Researcher: The target is an N-acetyltransferase from the Chryseobacterium group.

Target sequence: MNGRWTISEEGKNLGKMQYRWLNKSKFDIFSTEVEKEYEGKGYAKNLLNAAVKYARDNRKKISATCSFAKEVFENSAEYNDVYEKN

Starting nanobody, numbered sequentially: QVQLVESGGGLVQAGGSLTLSCVASGRIFIIFGMGWFRQAPGKEREFVAAISLIDDRTNYADSVKGRFTISRDDAKNTVYLQMNSLKPEETAVYYCAASLGIGPLSSAETYDYWGQGTQVTVSS

Predicted structure:
């Protein structure tokens, strides 16, 4: 069972972040994609923040095989409430 | 700010079909869910159908299950409501709504943005 967040502007899809459930309490973020023209503008971080909000609101944990998400989680204690390494 | 524009309403005979569309646009946004509500004259607004844009889970009012189908197109930021076997009592203004957060998709309070509505009239 998989899901995703998409980020859009003016009706155009600019990127997405995909996840899969590992169990009923934990999901793994495995892909982050942002259109090349829009890279470096914080959109991947916006997608990650949406995933983190979802986890916090639903009392879920997050792992990250996606390199972007993994790097953000491992370099900030801010996410320790939801980030759960393998 | 997100703007929602409905289309596809109109006049149809009982037993007929219509497809409603709702297009989301505006500044940078991430939408968690979208739904359809309707309001007939003199009645309270009621839930019709909703879809989670996170995992495509759907929720339907009991009165429309099996006849209505909600779906979405990520590339167009559009949600559709296919309405089949329409009944005269389904005459109403249909409103699209979008949520930027988590909440029960059948609850109007979950939604942060609302469209202007599109009239659906089902004649006998």
């Amino acid at each position: 069972m998989n899901g995703r967040w998409t980020i859009s502007e003016e009706g155009k899809n600019l990127g997405k972040m995909q996840y899969r459930w590992l169990n009923k309490s934990k999901f793994d973020i495995f892909s982050t994609e942002v259109e090349k023209e829009y890279e470096g503008k914080g959109y991947a971080k916006n997608l990650l923040n949406a995933a983190v909000k979802y986890a916090r609101d639903n009392r879920k944990k997050i792992s990250a095989t996606c390199s972007f998400a993994k790097e953000v989680f491992e370099n900030s204690a801010e996410y320790n409430d939801v980030y759960e390494k393998n | 700010q997100v703007q929602l524009v409905e289309s596809g309403g109109g006049l149809v005979q009982a037993g007929g079909s219509l497809t409603l569309s709702c297009v989301a646009s505006g500044r940078i946004f991430i939408i968690f869910g979208m739904g359809w509500f309707r309001q007939a004259p003199g009645k309270e607004r009621e839930f019709v159908a909703a879809i989670s844009l996170i995992d495509d889970r759907t929720n339907y009012a009991d009165s429309v299950k099996g006849r209505f189908t909600i779906s979405r197109d990520d590339a167009k930021n559009t949600v559709y409501l296919q309405m089949n076997s329409l009944k005269p009592e389904e005459t109403a203004v249909y409103y699209c709504a979008a949520s930027l957060g988590i909440g029960p998709l059948s609850s109007a309070e979950t939604y942060d943005y609302w469209g202007q509505g599109t009239q659906v009239t089902v004649s006998s």

Modeller: Every structure and binding effect discussed here is computed; none is measured.

Researcher: The first trial is Ile30Leu, in the binder's CDR1. What does it do?

Modeller: Ile30 nestles among the target's strand residues Trp5 and Ile7 and helix residues Asn46, Leu47 and Ala50. The mutation is predicted to weaken binding. No reliable binding pose emerges. Leucine is similarly hydrophobic but branches differently, so shape probably matters here.

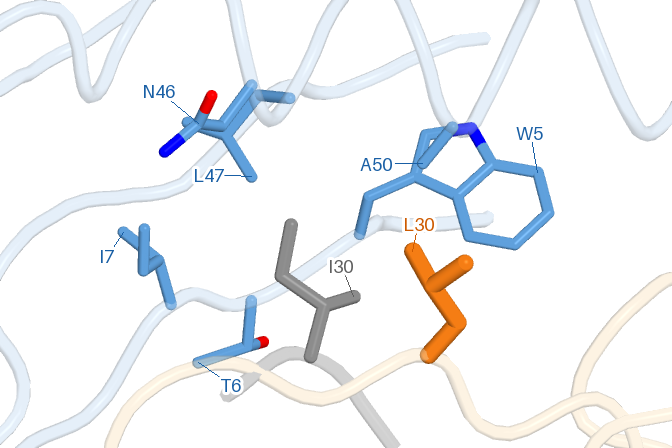
Ile30Leu, with the old side chain gray, the new one orange, and target residues including Trp5, Ile7 and Leu47 blue. Each close-up shows one of several predicted models, with close polar atoms joined by dashes; the text goes by what most predictions agree on, which may be fewer bonds.

Researcher: What about Gly26Thr/Arg27Pro/Ile28Thr/Ile54Leu?

Modeller: In CDR1, Gly26 makes a backbone hydrogen bond with target Glu10, Arg27 grazes target Ser8 to Glu10, and Ile28 rests against target Ile7, Glu9 and Tyr43. In CDR2, Ile54 pairs backbones with target Arg4 and contacts Trp5, Tyr19 and Tyr54. This variant is predicted to bind more weakly than the starting sequence. Its placement is uncertain, and no single mutation can be blamed.

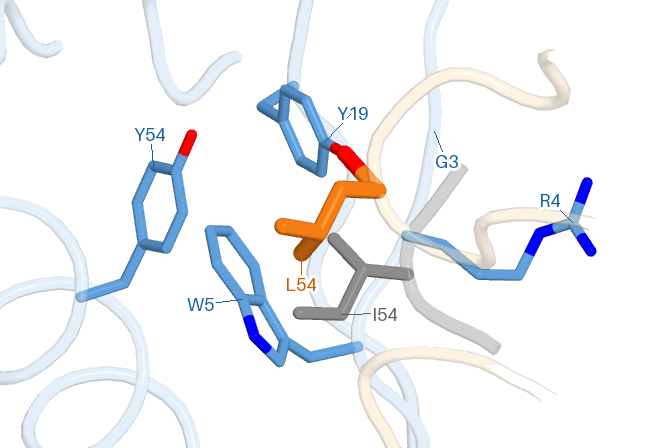
Ile54Leu beside target Arg4, Trp5, Tyr19 and Tyr54.

Researcher: And Ile28Leu/Phe29Arg/Ile30Tyr/Phe32Val, all in CDR1?

Modeller: Alongside the hydrophobic contacts of Ile28 and Ile30, Phe29 lies against target Ser8 and bonds to its backbone, while Phe32 touches target Ala50. The set is expected to reduce affinity, so the starting sequence remains the parent sequence. There is no dependable pose. Tyrosine might crowd the space Ile30 fills, but its effect is not isolated.

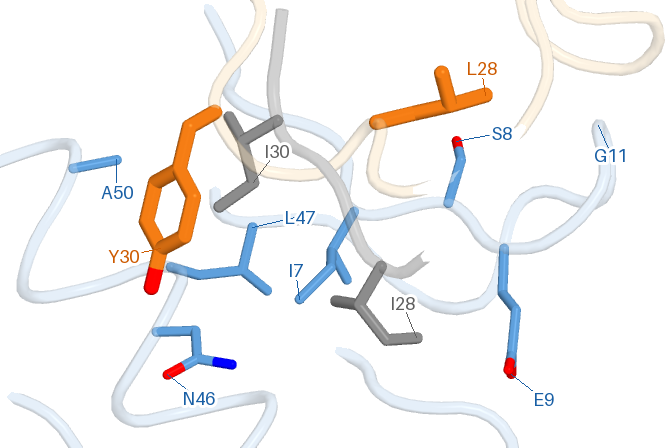
Ile30Tyr and Ile28Leu overlaid on the earlier pose, near target Ile7, Glu9, Asn46 and Leu47.

Researcher: How does Ile102Thr, in CDR3, fare?

Modeller: Ile102 sits against target Tyr54 and Asp57. The variant is predicted to bind much more tightly, and it becomes the parent sequence. Threonine keeps both contacts and adds a hydrogen bond to Asp57, while binder Phe32 gains contact with target Trp5. A small side chain with a hydroxyl plausibly suits the neighbouring carboxylate better than pure hydrocarbon does.

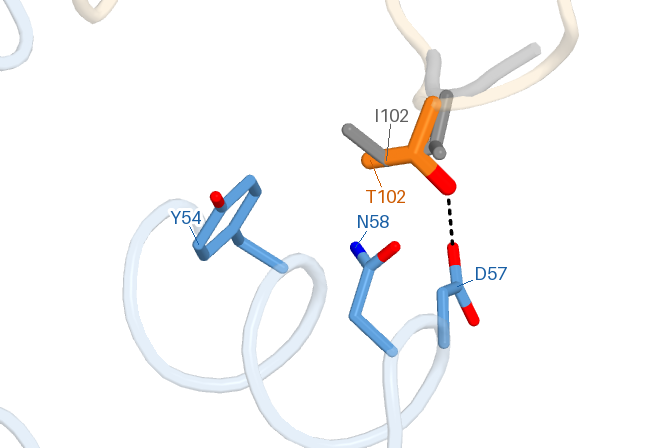
Ile102Thr with target Tyr54, Asp57 and Asn58.

Researcher: With Thr102 in place, what does Ile30Leu do?

Modeller: Ile30 now touches target Thr6 as well as its earlier partners between strand and helix. Leucine is predicted to be very harmful. Again the binder cannot be placed with confidence, which suggests that the preference for isoleucine's shape holds in both backgrounds.

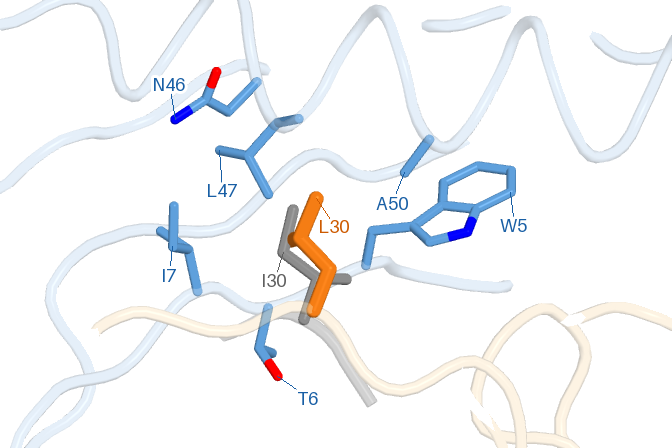
Ile30Leu among target Trp5, Thr6, Ile7, Asn46, Leu47 and Ala50.

Researcher: And Ile30Ser?

Modeller: This replaces the same contacts, including those with target Trp5, Ile7 and Leu47. It is expected to reduce affinity sharply. No clear pose results; serine is probably too small and polar to fill this largely hydrophobic site.

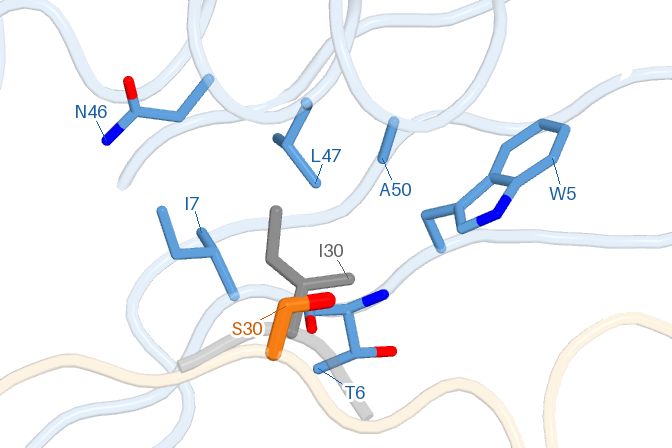
Ile30Ser overlaid on the earlier pose, near target Trp5, Ile7 and Leu47.

Researcher: What happens next door with Phe29Gly?

Modeller: Phe29 leans on target Ser8, and their backbones share a hydrogen bond. Glycine is predicted to weaken binding greatly, and it leaves the pose unresolved. It could make the same backbone bond in principle, but its flexibility may loosen the loop that presents binder Ile28 and Ile30.

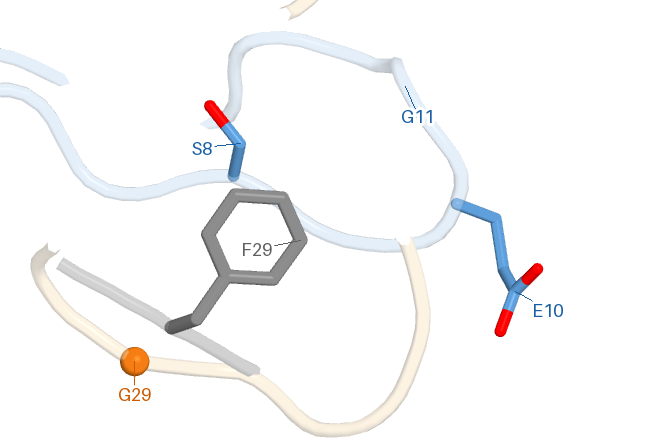
Phe29Gly near target Ser8, Glu10 and Gly11.

Researcher: What comes of Gly26Gln/Ile28Pro/Ile30Val/Arg57His?

Modeller: Gly26 bonds to the backbone of target Glu10, both isoleucines contact target Ile7 and the helix, and Arg57 in CDR2 only brushes target Met1. The variant is predicted to bind far more weakly. No trustworthy complex emerges. Proline could distort CDR1 and valine could leave a gap, though the mutations cannot be judged separately.

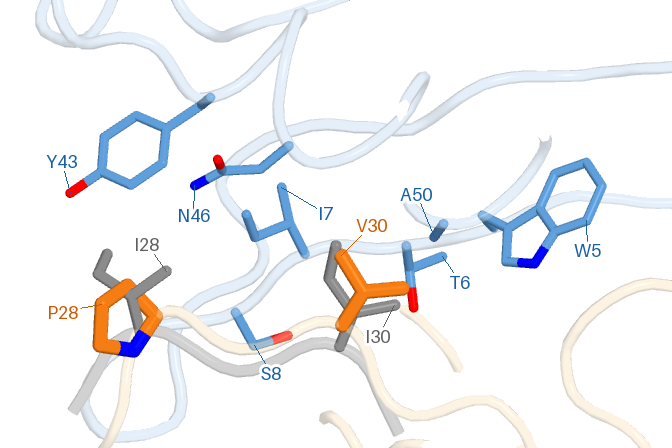
Ile30Val and Ile28Pro with target Trp5, Ile7, Tyr43 and Asn46.

Researcher: Back in CDR3, what about Thr102Met?

Modeller: Thr102 touches target Tyr54 and hydrogen-bonds to Asp57. The mutation is predicted to be very harmful. Methionine still reaches both residues but loses the hydrogen bond. Like the original isoleucine it is nonpolar, so this spot seems to prefer a polar side chain.

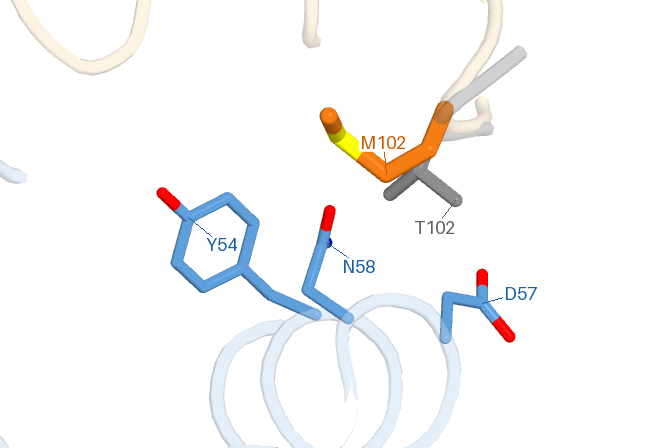
Thr102Met with target Tyr54, Asp57 and Asn58.

Researcher: Phe32Tyr adds a hydroxyl to CDR1. What follows?

Modeller: Phe32 lies against target Trp5 and Ala50. Tyrosine is expected to reduce affinity substantially. It stays against Ala50 and hydrogen-bonds to that residue's backbone, but the Trp5 contact goes, as does the packing of binder Asn77 against target Gly11. Accommodating the hydroxyl may shift the binder at a cost the new bond cannot repay.

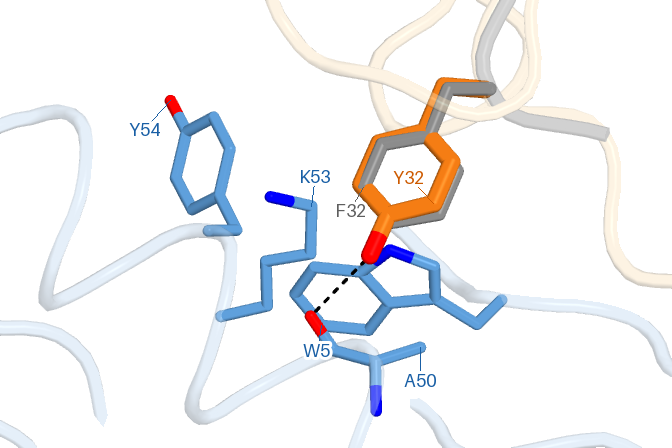
Phe32Tyr beside target Trp5, Ala50, Lys53 and Tyr54.

Researcher: And Ile28Tyr?

Modeller: Ile28 contacts target Ile7, Glu9 and Tyr43. With tyrosine, the nanobody is predicted to bind much more weakly. Of those partners it keeps only Tyr43, now with a hydrogen bond. Binder Phe32 gains contact with target Tyr54, but binder Ile54 and Asn77 lose their packing against target Tyr19 and Gly11, respectively. The larger ring seems to disturb the fit across the interface.

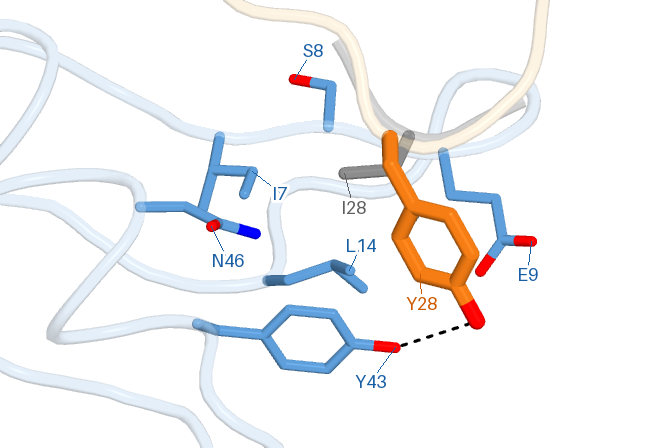
Ile28Tyr near target Ile7, Glu9 and Tyr43.

Researcher: What does Phe29Leu do?

Modeller: Phe29 has its packing contact and backbone bond with target Ser8. Leucine is predicted to be helpful, and it joins Thr102 in the parent sequence. The backbone bond survives without the packing. Binder Ile28 loses contact with target Glu9, and binder Asp74 and Asn77 lose hydrogen bonds to target Asn13 and Gly11, respectively. These losses do not explain the gain. Given the glycine result, the position may need a side chain to steady the backbone without needing a ring.

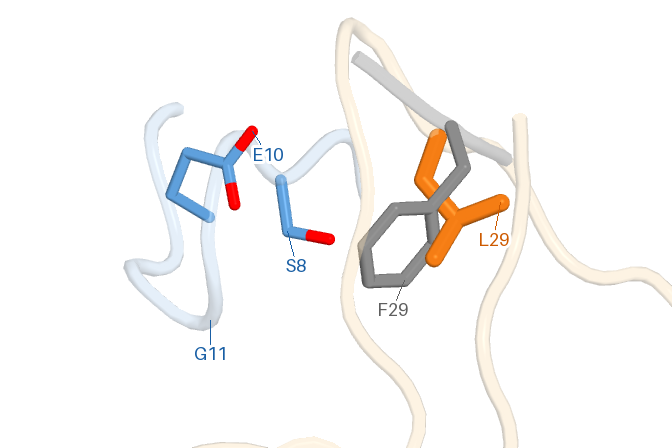
Phe29Leu near target Ser8, Glu10 and Gly11.

Researcher: How about Gly26Asp/Leu29Pro/Asp56Trp/Leu100Asp?

Modeller: Gly26 and Leu29 pair with the backbones of target Glu10 and Ser8. Asp56 in CDR2 forms a salt bridge with target Arg4, and Leu100 in CDR3 skims target Lys53. Together the mutations are predicted to weaken binding severely, with no settled pose. Proline lacks a backbone amide hydrogen and tryptophan cannot form the salt bridge; either could contribute, as could losing glycine.

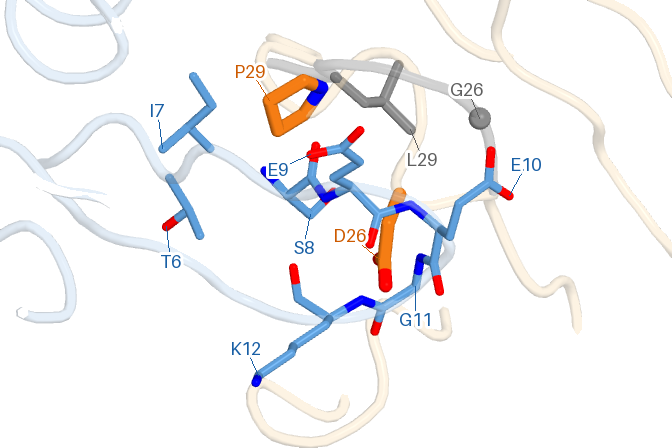
Gly26Asp and Leu29Pro overlaid on the earlier pose, along target Thr6 to Lys12.

Researcher: And Gly26Glu/Arg27Leu/Phe32Trp/Leu100Phe?

Modeller: Gly26 bonds to target Glu10 and Phe32 meets target Trp5 and Ala50, while Arg27 and Leu100 make only glancing contact. This combination is predicted to be very harmful. The modelled arrangement is too uncertain to read. Glutamate near target Glu10 and extra bulk at binder position 32 are both possible causes.

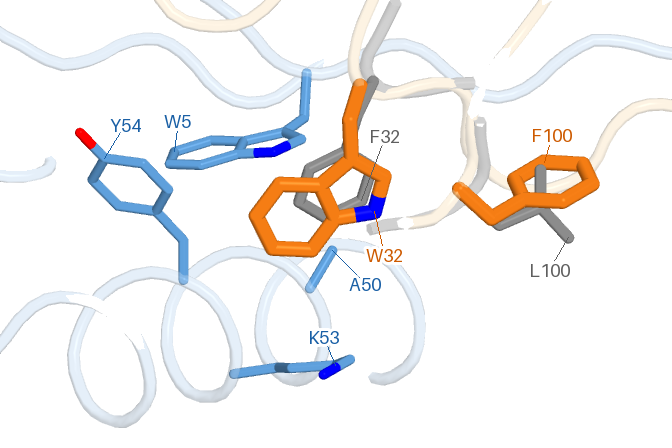
Phe32Trp and Leu100Phe with target Trp5, Ala50, Lys53 and Tyr54.

Researcher: What does Gly26Asn do by itself?

Modeller: Gly26 holds target Glu10 through a bond between their backbones. Asparagine is expected to reduce affinity greatly. No convincing pose remains. The loop may need a backbone conformation, or a close approach to the target, that glycine allows most easily.

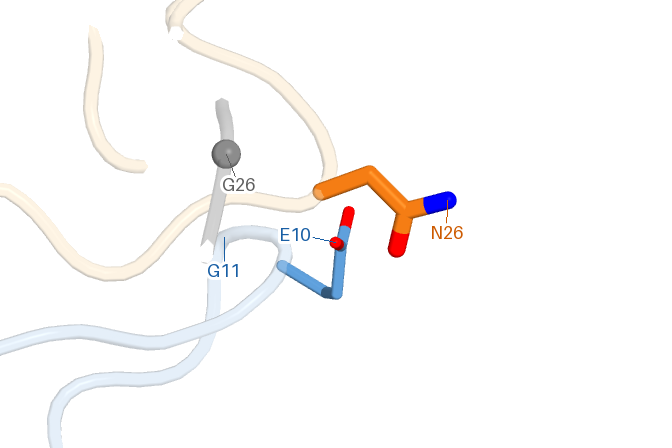
Gly26Asn overlaid on the earlier pose, beside target Glu10 and Gly11.

Researcher: What about Phe32Leu/Ile54Arg/Gly101Glu/Thr102Glu?

Modeller: Phe32 contacts target Trp5 and Ala50, and Ile54 bonds to the backbone of target Arg4 while lying against Trp5, Tyr19 and Tyr54. Gly101 just reaches target Lys53, and Thr102 engages target Tyr54 and Asp57. The set is predicted to strengthen binding, and all of it enters the parent sequence.

Arg54 keeps isoleucine's contacts and adds a hydrogen bond to target Tyr19. Glu101 forms a salt bridge with target Lys53, and binder Asp74 regains its backbone hydrogen bond to target Asn13. Meanwhile Leu32 only grazes target Trp5, and Glu102 stays against target Tyr54 but leaves Asp57, so that hydrogen bond is dispensable in this combination. The new polar contacts may outweigh the losses, but no single mutation can take the credit.

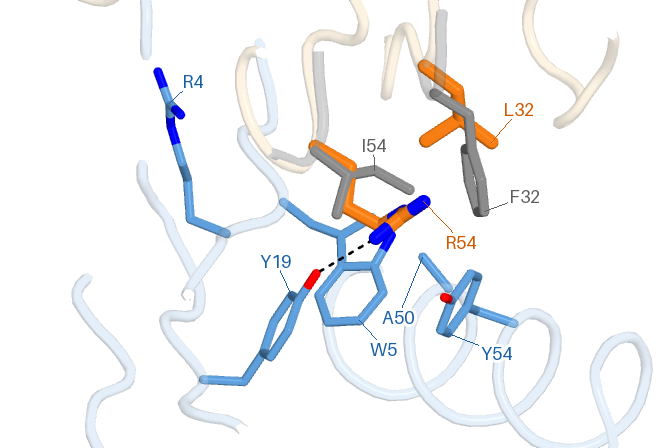
Ile54Arg and Phe32Leu with target Arg4, Trp5, Tyr19, Ala50 and Tyr54.

Researcher: How does Gly26Ile fare in this background?

Modeller: Gly26 still pairs with the backbone of target Glu10. The variant is predicted to bind far more weakly, and its position on the target is unclear. With both polar asparagine and hydrophobic isoleucine disfavored, glycine's small size or backbone freedom is probably what counts.

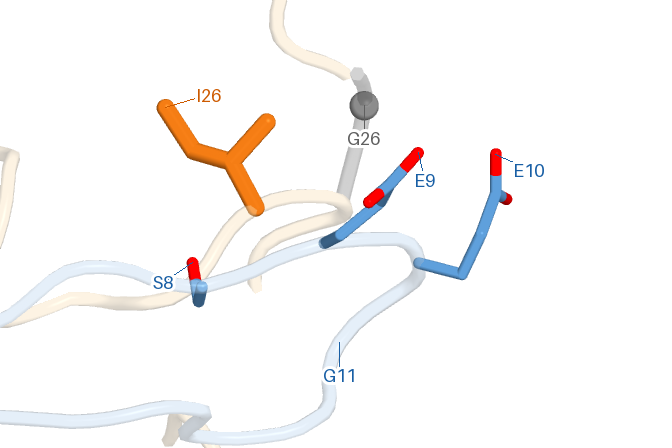
Gly26Ile overlaid on the earlier pose, near target Ser8 to Gly11.

Researcher: And Arg54Glu?

Modeller: Arg54 lies against target Trp5, Tyr19 and Tyr54, with hydrogen bonds to Tyr19 and the backbone of Arg4. Reversing its charge is predicted to weaken binding greatly. No reliable pose is found. Since neutral isoleucine also fits here, positive charge seems not to be essential. Glutamate may instead cover the aromatic patch poorly and bring an unfavorable negative charge to it.

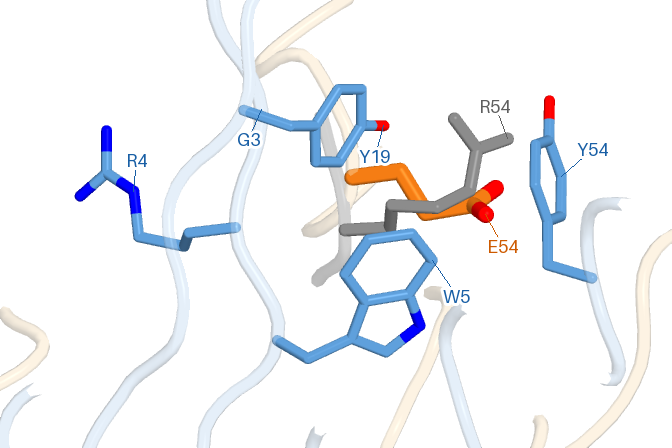
Arg54Glu beside target Arg4, Trp5, Tyr19 and Tyr54.

Researcher: Which design comes out best overall?

Modeller: The one carrying Phe29Leu/Phe32Leu/Ile54Arg/Gly101Glu/Ile102Glu, which is predicted to bind much more tightly than the starting nanobody.

Its sequence: QVQLVESGGGLVQAGGSLTLSCVASGRILIILGMGWFRQAPGKEREFVAAISLRDDRTNYADSVKGRFTISRDDAKNTVYLQMNSLKPEETAVYYCAASLEEGPLSSAETYDYWGQGTQVTVSS

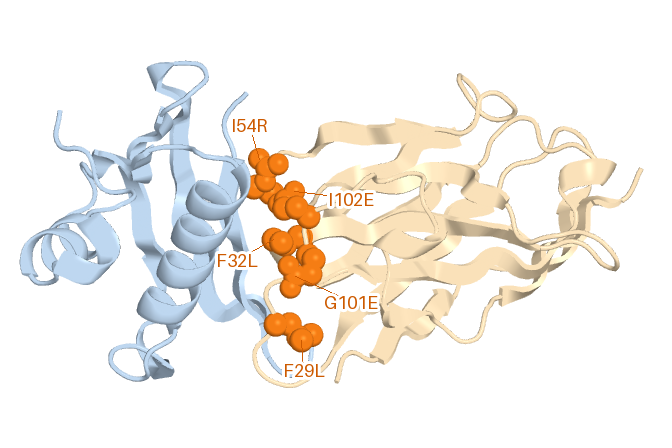
The whole final complex, with the target pale blue, the binder pale orange and side chains that differ from the start as orange spheres.

Researcher: So what does this target want from a binder?

Modeller: The predictions favor a CDR1 that pairs backbones with target Ser8 and Glu10, using glycine at 26 and leucine in preference to phenylalanine at 29. They favor isoleucines at 28 and 30 for the hydrophobic surface between the target's strand and helix.

Binder position 54 appears to need a side chain that can lie against target Trp5, Tyr19 and Tyr54. The best combination has arginine there, along with Leu32, Glu101 facing target Lys53, and a polar residue at 102. Binder Asp56 and framework Asp74 form salt bridges with target Arg4, though neither is tested alone.

The predictions argue against replacing binder Gly26 or Ile30, and against glycine at 29, glutamate at 54 or methionine at 102. They also disfavor tyrosine at 28 or 32, where a new hydrogen bond comes at the expense of existing packing.